# Side-chain edits in a minibinder against a Streptomyces DUF4326 protein

Arginine was the most distinctive residue of the site on the target, a DUF4326 domain-containing protein from Streptomyces, appearing in its loops, strands and helices alike. The binder was a 91-residue minibinder. Every structure and binding effect described here was predicted by computation, not measured.

Target sequence: MSSLLQADTMPTRTQRKRTKDWRAGTAMIVDRSSRYGNPWRVENSVVIAPDGTARELGTPAAAREHASTCYRAWLHGEGPDTYAVGRRKFDRRRVLTGLSRLRGRDLACTCPLPSAGEPDHCHATVLLELAAHPEKTTT

Starting binder sequence: QPISKAEYKRRKKLMSEVLAYLIDEFGVDVMDMNDDRVILMFPYAAISSLNLESGSLDAIRVRRMIELGLMRITRRGDTVTIEMSVKPINQ

This is the structural model for those sequences.
């Protein structure tokens, strides 16, 4: 009986909608409205770095991939601990200490979901990986 | 419509400013969110450093949300839930 009450699926990335009917349920919100947000912002095919510089990547998928690559490097030690972006302050230490709260949970972000069989380039995939494998992170 | 479009925009701005403060200074988790409402959760120990009697702009904004009935803070054991909304919250 206990096994029938356990979630047996791997956690996945879900899409947060801004509509009044959307609910997180058991998912954790990890887009820029949270401490887990990516300091590299994607606007269509452009990535805007935390210092405000823009890089054109050609497609929205390539931009999301680049932003996620930057996010991963940052969480692994590249650059400063903290980026001030507009009114927000992104601190990788708060992300890393929060990974235990993400383990086993679906992660919701506003990024579009990939088509079936295509890779997901959302920064939430970095968080899913790190939360599942805590020995791969540094605190 | 119970509030004007201008008041709605003012409340949205105030709520977003308080949200950024709570996330960036206390590391709260966002448990649910839509355009009009947000639910936050964090350890009770973290709220003890929230000084609502301070003259800081952030403390003024939090007090304003409370004065308008747009914020509710609920403790259950070692955790705290903060609900914010653009509409008054009833017990």
């Amino acid at each position: 009986m206990s096994s029938l009450l356990q979630a047996d699926t791997m956690p996945t990335r879900t899409q947060r909608k801004r509509t009044k009917d959307w609910r997180a349920g058991t998912a954790m919100i990890v887009d820029r409205s949270s401490r887990y947000g990516n300091p590299w912002r994607v606007e269509n095919s452009v990535v805007i770095a935390p210092d405000g510089t823009a890089r054109e990547l050609g497609t929205p998928a390539a931009a999301r991939e680049h932003a996620s690559t930057c996010y991963r490097a940052w969480l692994h030690g590249e650059g400063p601990d903290t980026y001030a972006v507009g009114r927000r302050k992104f601190d990788r230490r708060r992300v890393l200490t929060g990974l235990s709260r993400l383990r086993g949970r679906d992660l919701a972000c506003t990024c579009p979901l990939p088509s079936a069989g295509e890779p997901d380039h959302c920064h939430a995939t970095v968080l899913l990986e790190l939360a599942a494998h805590p020995e791969k992170t540094t605190t | 419509q119970p509030i004007s479009k201008a008041e709605y925009k003012r409340r949205k701005k105030l709520m977003s400013e308080v949200l950024a403060y709570l996330i960036d200074e206390f590391g709260v988790d966002v448990m649910d969110m839509n355009d009009d409402r947000v639910i936050l959760m964090f350890p009770y120990a973290a709220i003890s450093s929230l000084n609502l009697e301070s003259g800081s702009l952030d403390a003024i904004r939090v007090r304003r949300m409370i004065e308008l009935g747009l914020m509710r803070i609920t403790r259950r054991g070692d955790t705290v839930t903060i609900e914010m909304s653009v509409k008054p919250i009833n017990q």

Each design was made from, and compared with, the best binder so far, called the working design. Edits always refer to binder residues.

1. Asp29Leu was modeled and appeared to impair binding severely. In the binder's first strand, Asp29 had rested against target Met28 and formed salt bridges with Arg35 and Arg101. With leucine, the binder could not be placed reliably, probably because a hydrocarbon side chain cannot pair with these arginines.

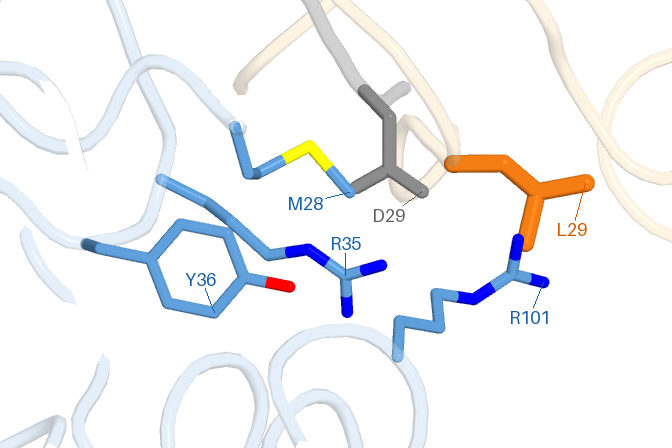
Asp29Leu is overlaid on the earlier pose, with the old side chain in gray, the new in orange, and target Met28, Arg35, Tyr36 and Arg101 in blue. In every panel, a dashed line is a polar contact in that particular model; the text counts only contacts that most of the models share.

2. Carrying Ile23Ser/Asp32Phe, the binder was predicted to bind far worse than the working design. Ile23, in its first helix, had packed against target Ser34 and Arg35. Asp32, in its first strand, had paired with target Arg23 and hydrogen-bonded to the Ala24 backbone. No dependable complex emerged, and losing either the packing or the polar contacts could have been responsible.

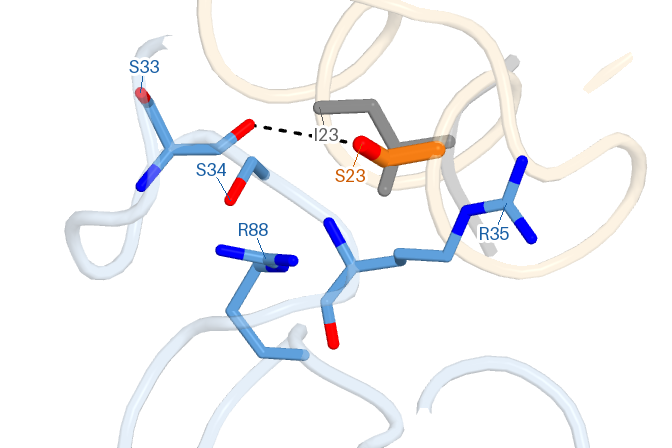
Ile23Ser is shown with target Ser33, Ser34, Arg35 and Arg88.

3. The Asp24Phe/Asp29Met/Met31Tyr variant was expected to show much weaker binding. On the binder's first helix, Asp24 had formed a salt bridge with target Arg88 and a hydrogen bond to the Lys89 backbone, while binder Met31 only grazed the surface. The variant's placement was uncertain. Removing two carboxylates from a basic site was a plausible cause, although no edit was isolated.

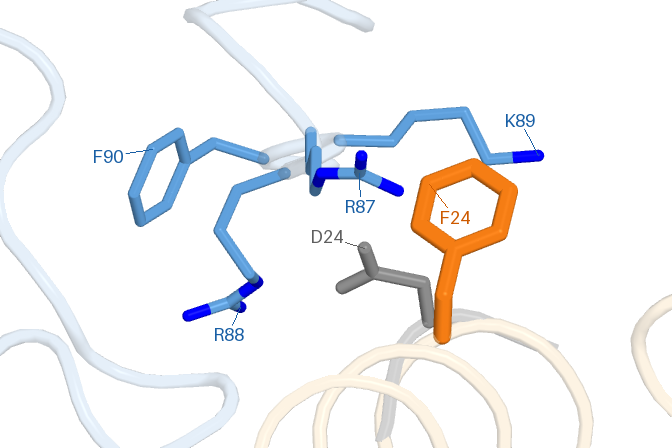
Asp24Phe is overlaid on the earlier pose beside target Arg87, Arg88, Lys89 and Phe90.

4. The Ile23Glu/Asp29Ala variant's computed binding fell far short of the working design's. The edits put a charge where isoleucine had packed and again removed the partner of target Arg35 and Arg101. Either change might explain why no convincing binding mode remained.

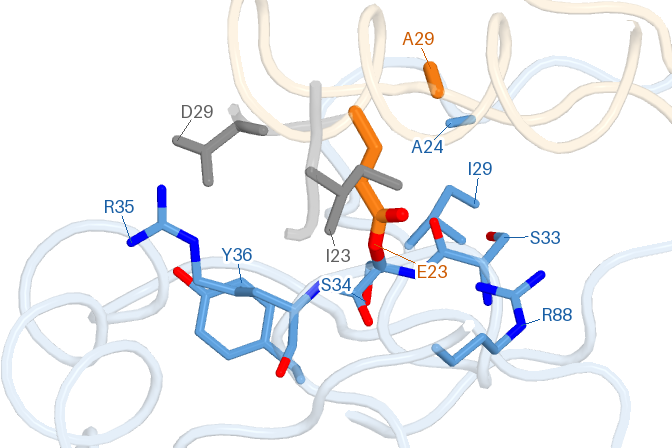
Ile23Glu/Asp29Ala is shown with target residues including Ser34, Arg35, Tyr36 and Arg88.

5. Carrying Met33Glu/Ala46Asp/Glu53Arg, the binder formed a far weaker predicted interaction. Its first-strand Met33 had lain against target Ser33, whereas binder Ala46, in the second helix, and Glu53, in a loop, had no lasting contact. The new complex was too uncertain to reveal a cause, and the starting sequence remained the working design.

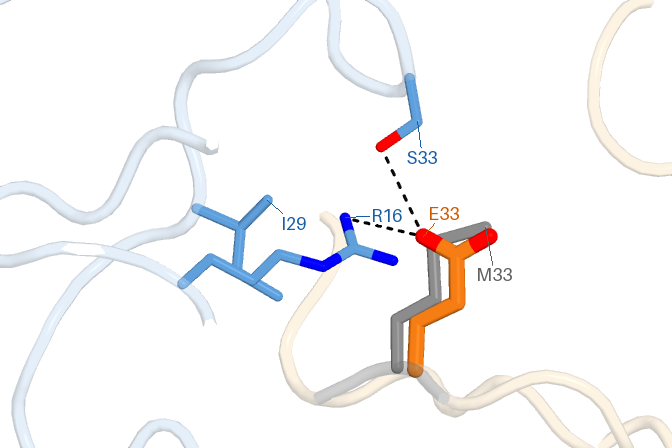
Met33Glu is shown with target Arg16, Ile29 and Ser33.

6. Leu19His, when modeled, appeared to enhance binding greatly. Leucine at this first-helix position had made no stable contact, but histidine rested on target Ser33 and hydrogen-bonded to its backbone, which probably drove the gain. Binder Asn34 also gained a bond to the target Lys20 backbone, and binder Ile23 shifted its packing from target Arg35 to Arg88. The edit was carried forward.

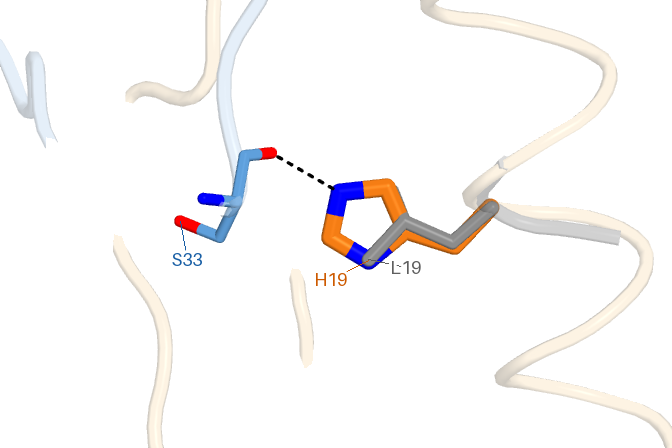
Leu19His is shown with target Ser33.

7. With Ala20Asp/Asp24Asn, the binder was predicted to bind better. Binder Ala20 had only brushed target Arg88, whereas aspartate packed against Arg87 and Arg88 and formed a salt bridge with Arg87. Binder Asn24 gave up the salt bridge to target Arg88 but hydrogen-bonded to that residue and to the Arg87 and Lys89 backbones. Binder Ile23 regained target Arg35. Moving the charge one helical turn apparently suited this basic stretch, and both edits were kept, their separate contributions unknown.

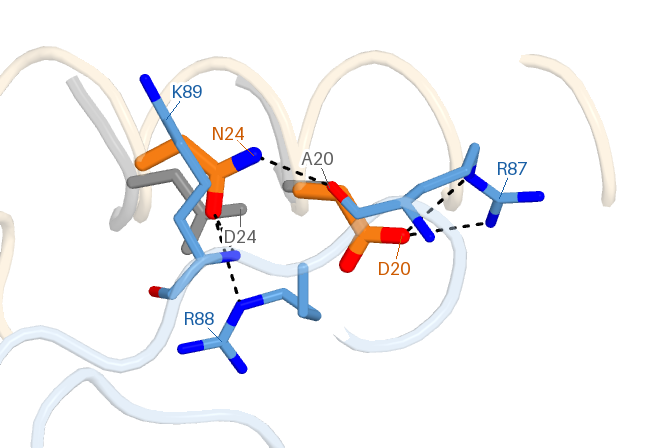
Ala20Asp/Asp24Asn is shown with target Arg87, Arg88 and Lys89.

8. The Ser16Thr variant was expected to bind on par with the working design. Serine, on the first helix, had hydrogen-bonded to target Arg87, and threonine made no persistent contact, suggesting that the bond contributed little. The edit was not kept.

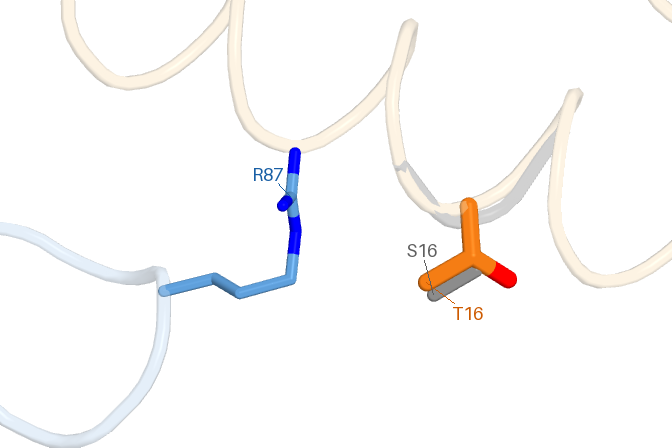
Ser16Thr is shown with target Arg87.

9. In predicted binding, the Asp32Pro variant greatly underperformed the working design. Aspartate had leaned on target Arg23 and hydrogen-bonded to the Ala24 backbone. Proline cannot supply that side-chain bond and may also have distorted the strand, leaving the binder without a well-defined position.

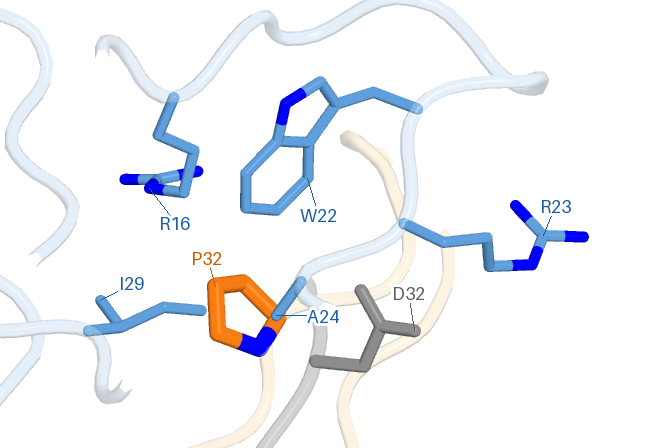
Asp32Pro is overlaid on the earlier pose beside target Arg16, Trp22, Arg23, Ala24 and Ile29.

10. Carrying Asn24Gln, the binder formed a weaker modeled interaction. Glutamine kept the bond to the target Lys89 backbone, and its own backbone reached target Arg94, but the bonds to Arg87 and Arg88 disappeared. Neighboring contacts also went, including the salt bridge from binder Glu25 to target Lys89. The extra methylene probably carried the amide past its partners.

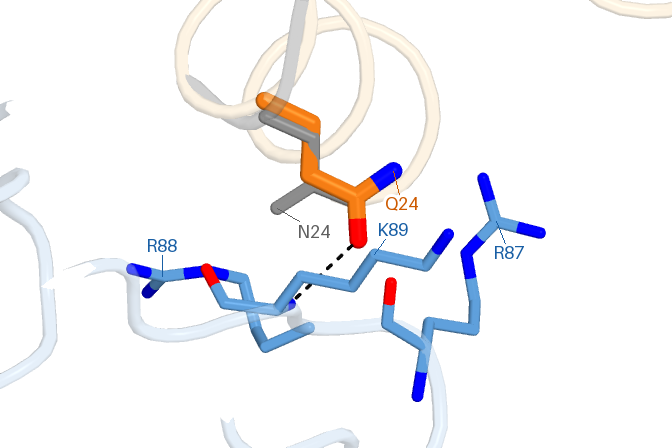
Asn24Gln is shown with target Arg87, Arg88 and Lys89.

11. Asp20Tyr/Asn24His/Asn34Ser was modeled and appeared to impair binding sharply. Tyrosine packed broadly and hydrogen-bonded to target Arg88 but lacked the Arg87 salt bridge. Histidine lost the hydrogen bonds to target Arg87 and Arg88, and serine, in the first strand, lost touch with target Lys20. The added aromatic bulk apparently did not offset these combined losses.

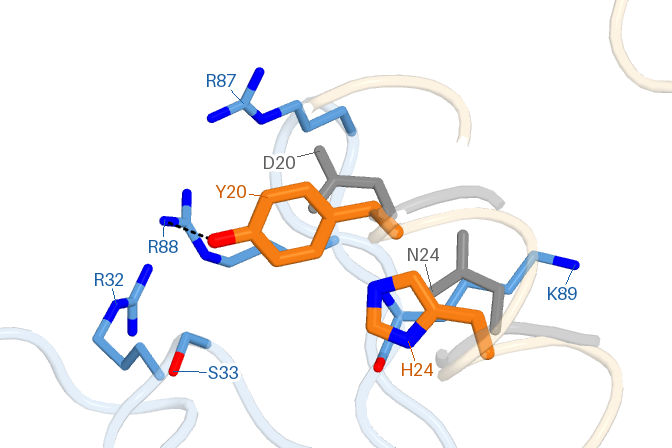
Asp20Tyr/Asn24His is shown with target Arg32, Ser33, Arg87, Arg88 and Lys89.

12. Carrying Glu17Arg, the binder was predicted to bind much like the working design. Both side chains lay against target Arg87 from the first helix. Arginine brought like charges together without an evident penalty, which the contacts did not explain. Glutamate was retained.

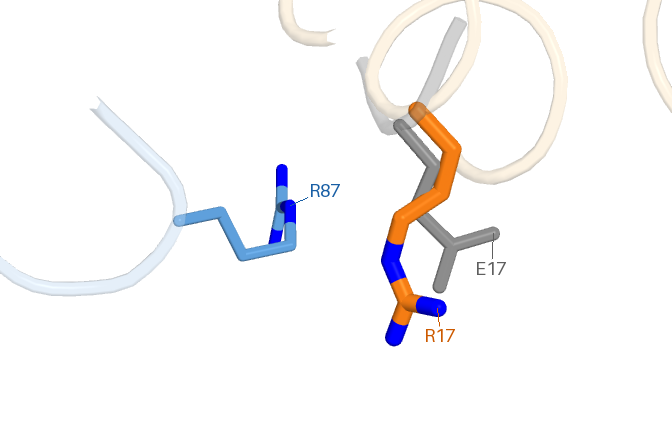
Glu17Arg is shown with target Arg87.

13. The His19Met/Ala46Asp variant was expected to show weaker binding. Methionine still touched target Ser33 but lost the hydrogen bond to its backbone, and binder Ile23 left target Arg88. Binder position 46 had no steady contact before or after. The missing bond was the likelier cause, though an indirect effect of Ala46Asp was not excluded.

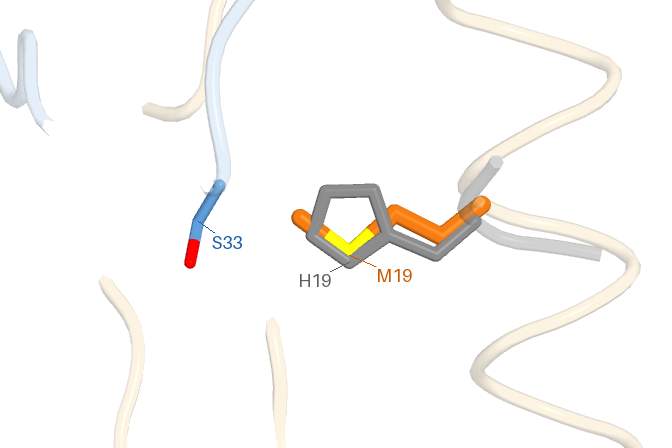
His19Met is shown with target Ser33.

14. The Val30Ile variant's computed binding paralleled the working design's. The larger strand residue kept target Ile29 and Ser34 and reached Ser33, while binder His19 stopped packing there. These changes may have canceled out, and valine stayed.

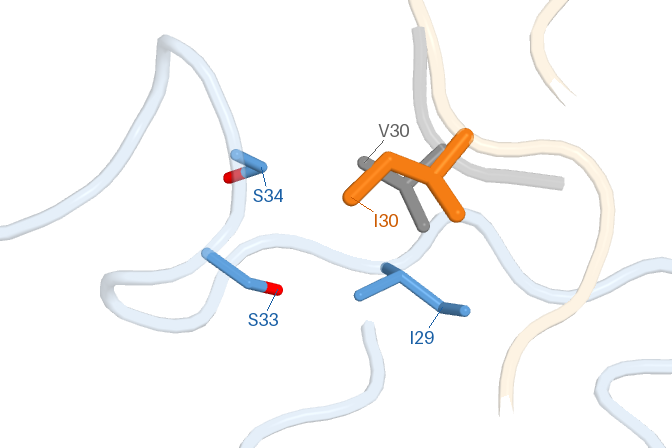
Val30Ile is shown with target Ile29, Ser33 and Ser34.

15. Carrying His19Gln/Val28Gly/Arg37Leu, the binder formed a stronger predicted interaction. Glutamine preserved the bond to the target Ser33 backbone. In a loop where valine had scarcely reached target Arg35, glycine hydrogen-bonded to it through the main chain. Leucine, in the second strand, removed a positive charge near target Arg23, which regained its salt bridge with binder Asp32. Binder Asn34 also gained a bond to the target Trp22 backbone. Loop flexibility and reduced repulsion may both have helped, and all three edits were carried forward.

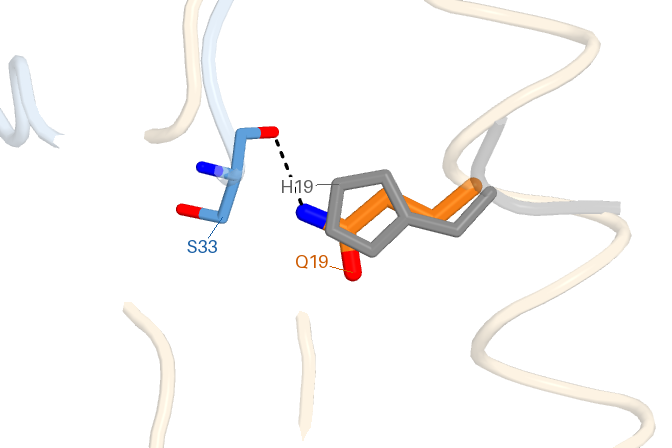
His19Gln is shown with target Ser33.

16. Asn24Glu, when modeled, appeared to impair binding greatly. Glutamate formed a salt bridge with target Arg88 but lost asparagine's packing there and its bond to the Arg87 backbone. Binder Glu17, Ile23 and Glu25 lost contacts too. As with glutamine, the side chain seemed too long, and complementary charge did not compensate.

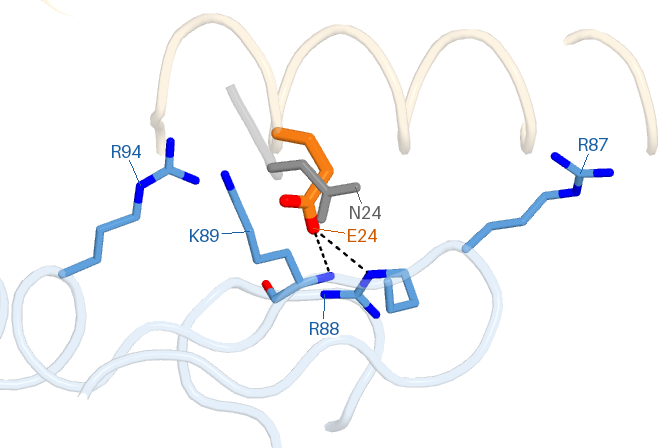
Asn24Glu is shown with target Arg87, Arg88, Lys89 and Arg94.

Design 15 was the best overall, differing from the start by Leu19Gln/Ala20Asp/Asp24Asn/Val28Gly/Arg37Leu. It was predicted to bind far better than the starting binder, through a confidently modeled interface.

Final binder sequence: QPISKAEYKRRKKLMSEVQDYLINEFGGDVMDMNDDLVILMFPYAAISSLNLESGSLDAIRVRRMIELGLMRITRRGDTVTIEMSVKPINQ

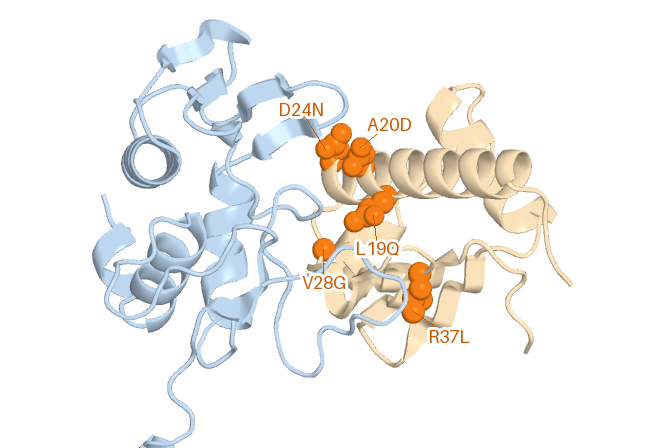
The final complex is shown with the target in pale blue, the binder in pale orange, and side chains that differ from the start as orange spheres.

On the binder's first helix, the predictions favored a hydrogen-bonding histidine or glutamine at position 19, facing the target Ser33 backbone. They also favored Asp20 together with the short amide of Asn24, set against target Arg87 to Lys89. On the binder's first strand, they favored Asp29 between target Arg35 and Arg101, and Asp32 beside target Arg23. Support for hydrophobic Ile23 and Met33, flexible Gly28 and uncharged Leu37 in the binder came only from combined edits, while positions 16, 17 and 30 tolerated the replacements tried. The predictions argued against replacing the strand aspartates with nonpolar residues and against larger side chains at position 24, even an acidic one. On this arginine-rich surface, negative charge appeared useful only where the side chain also fit.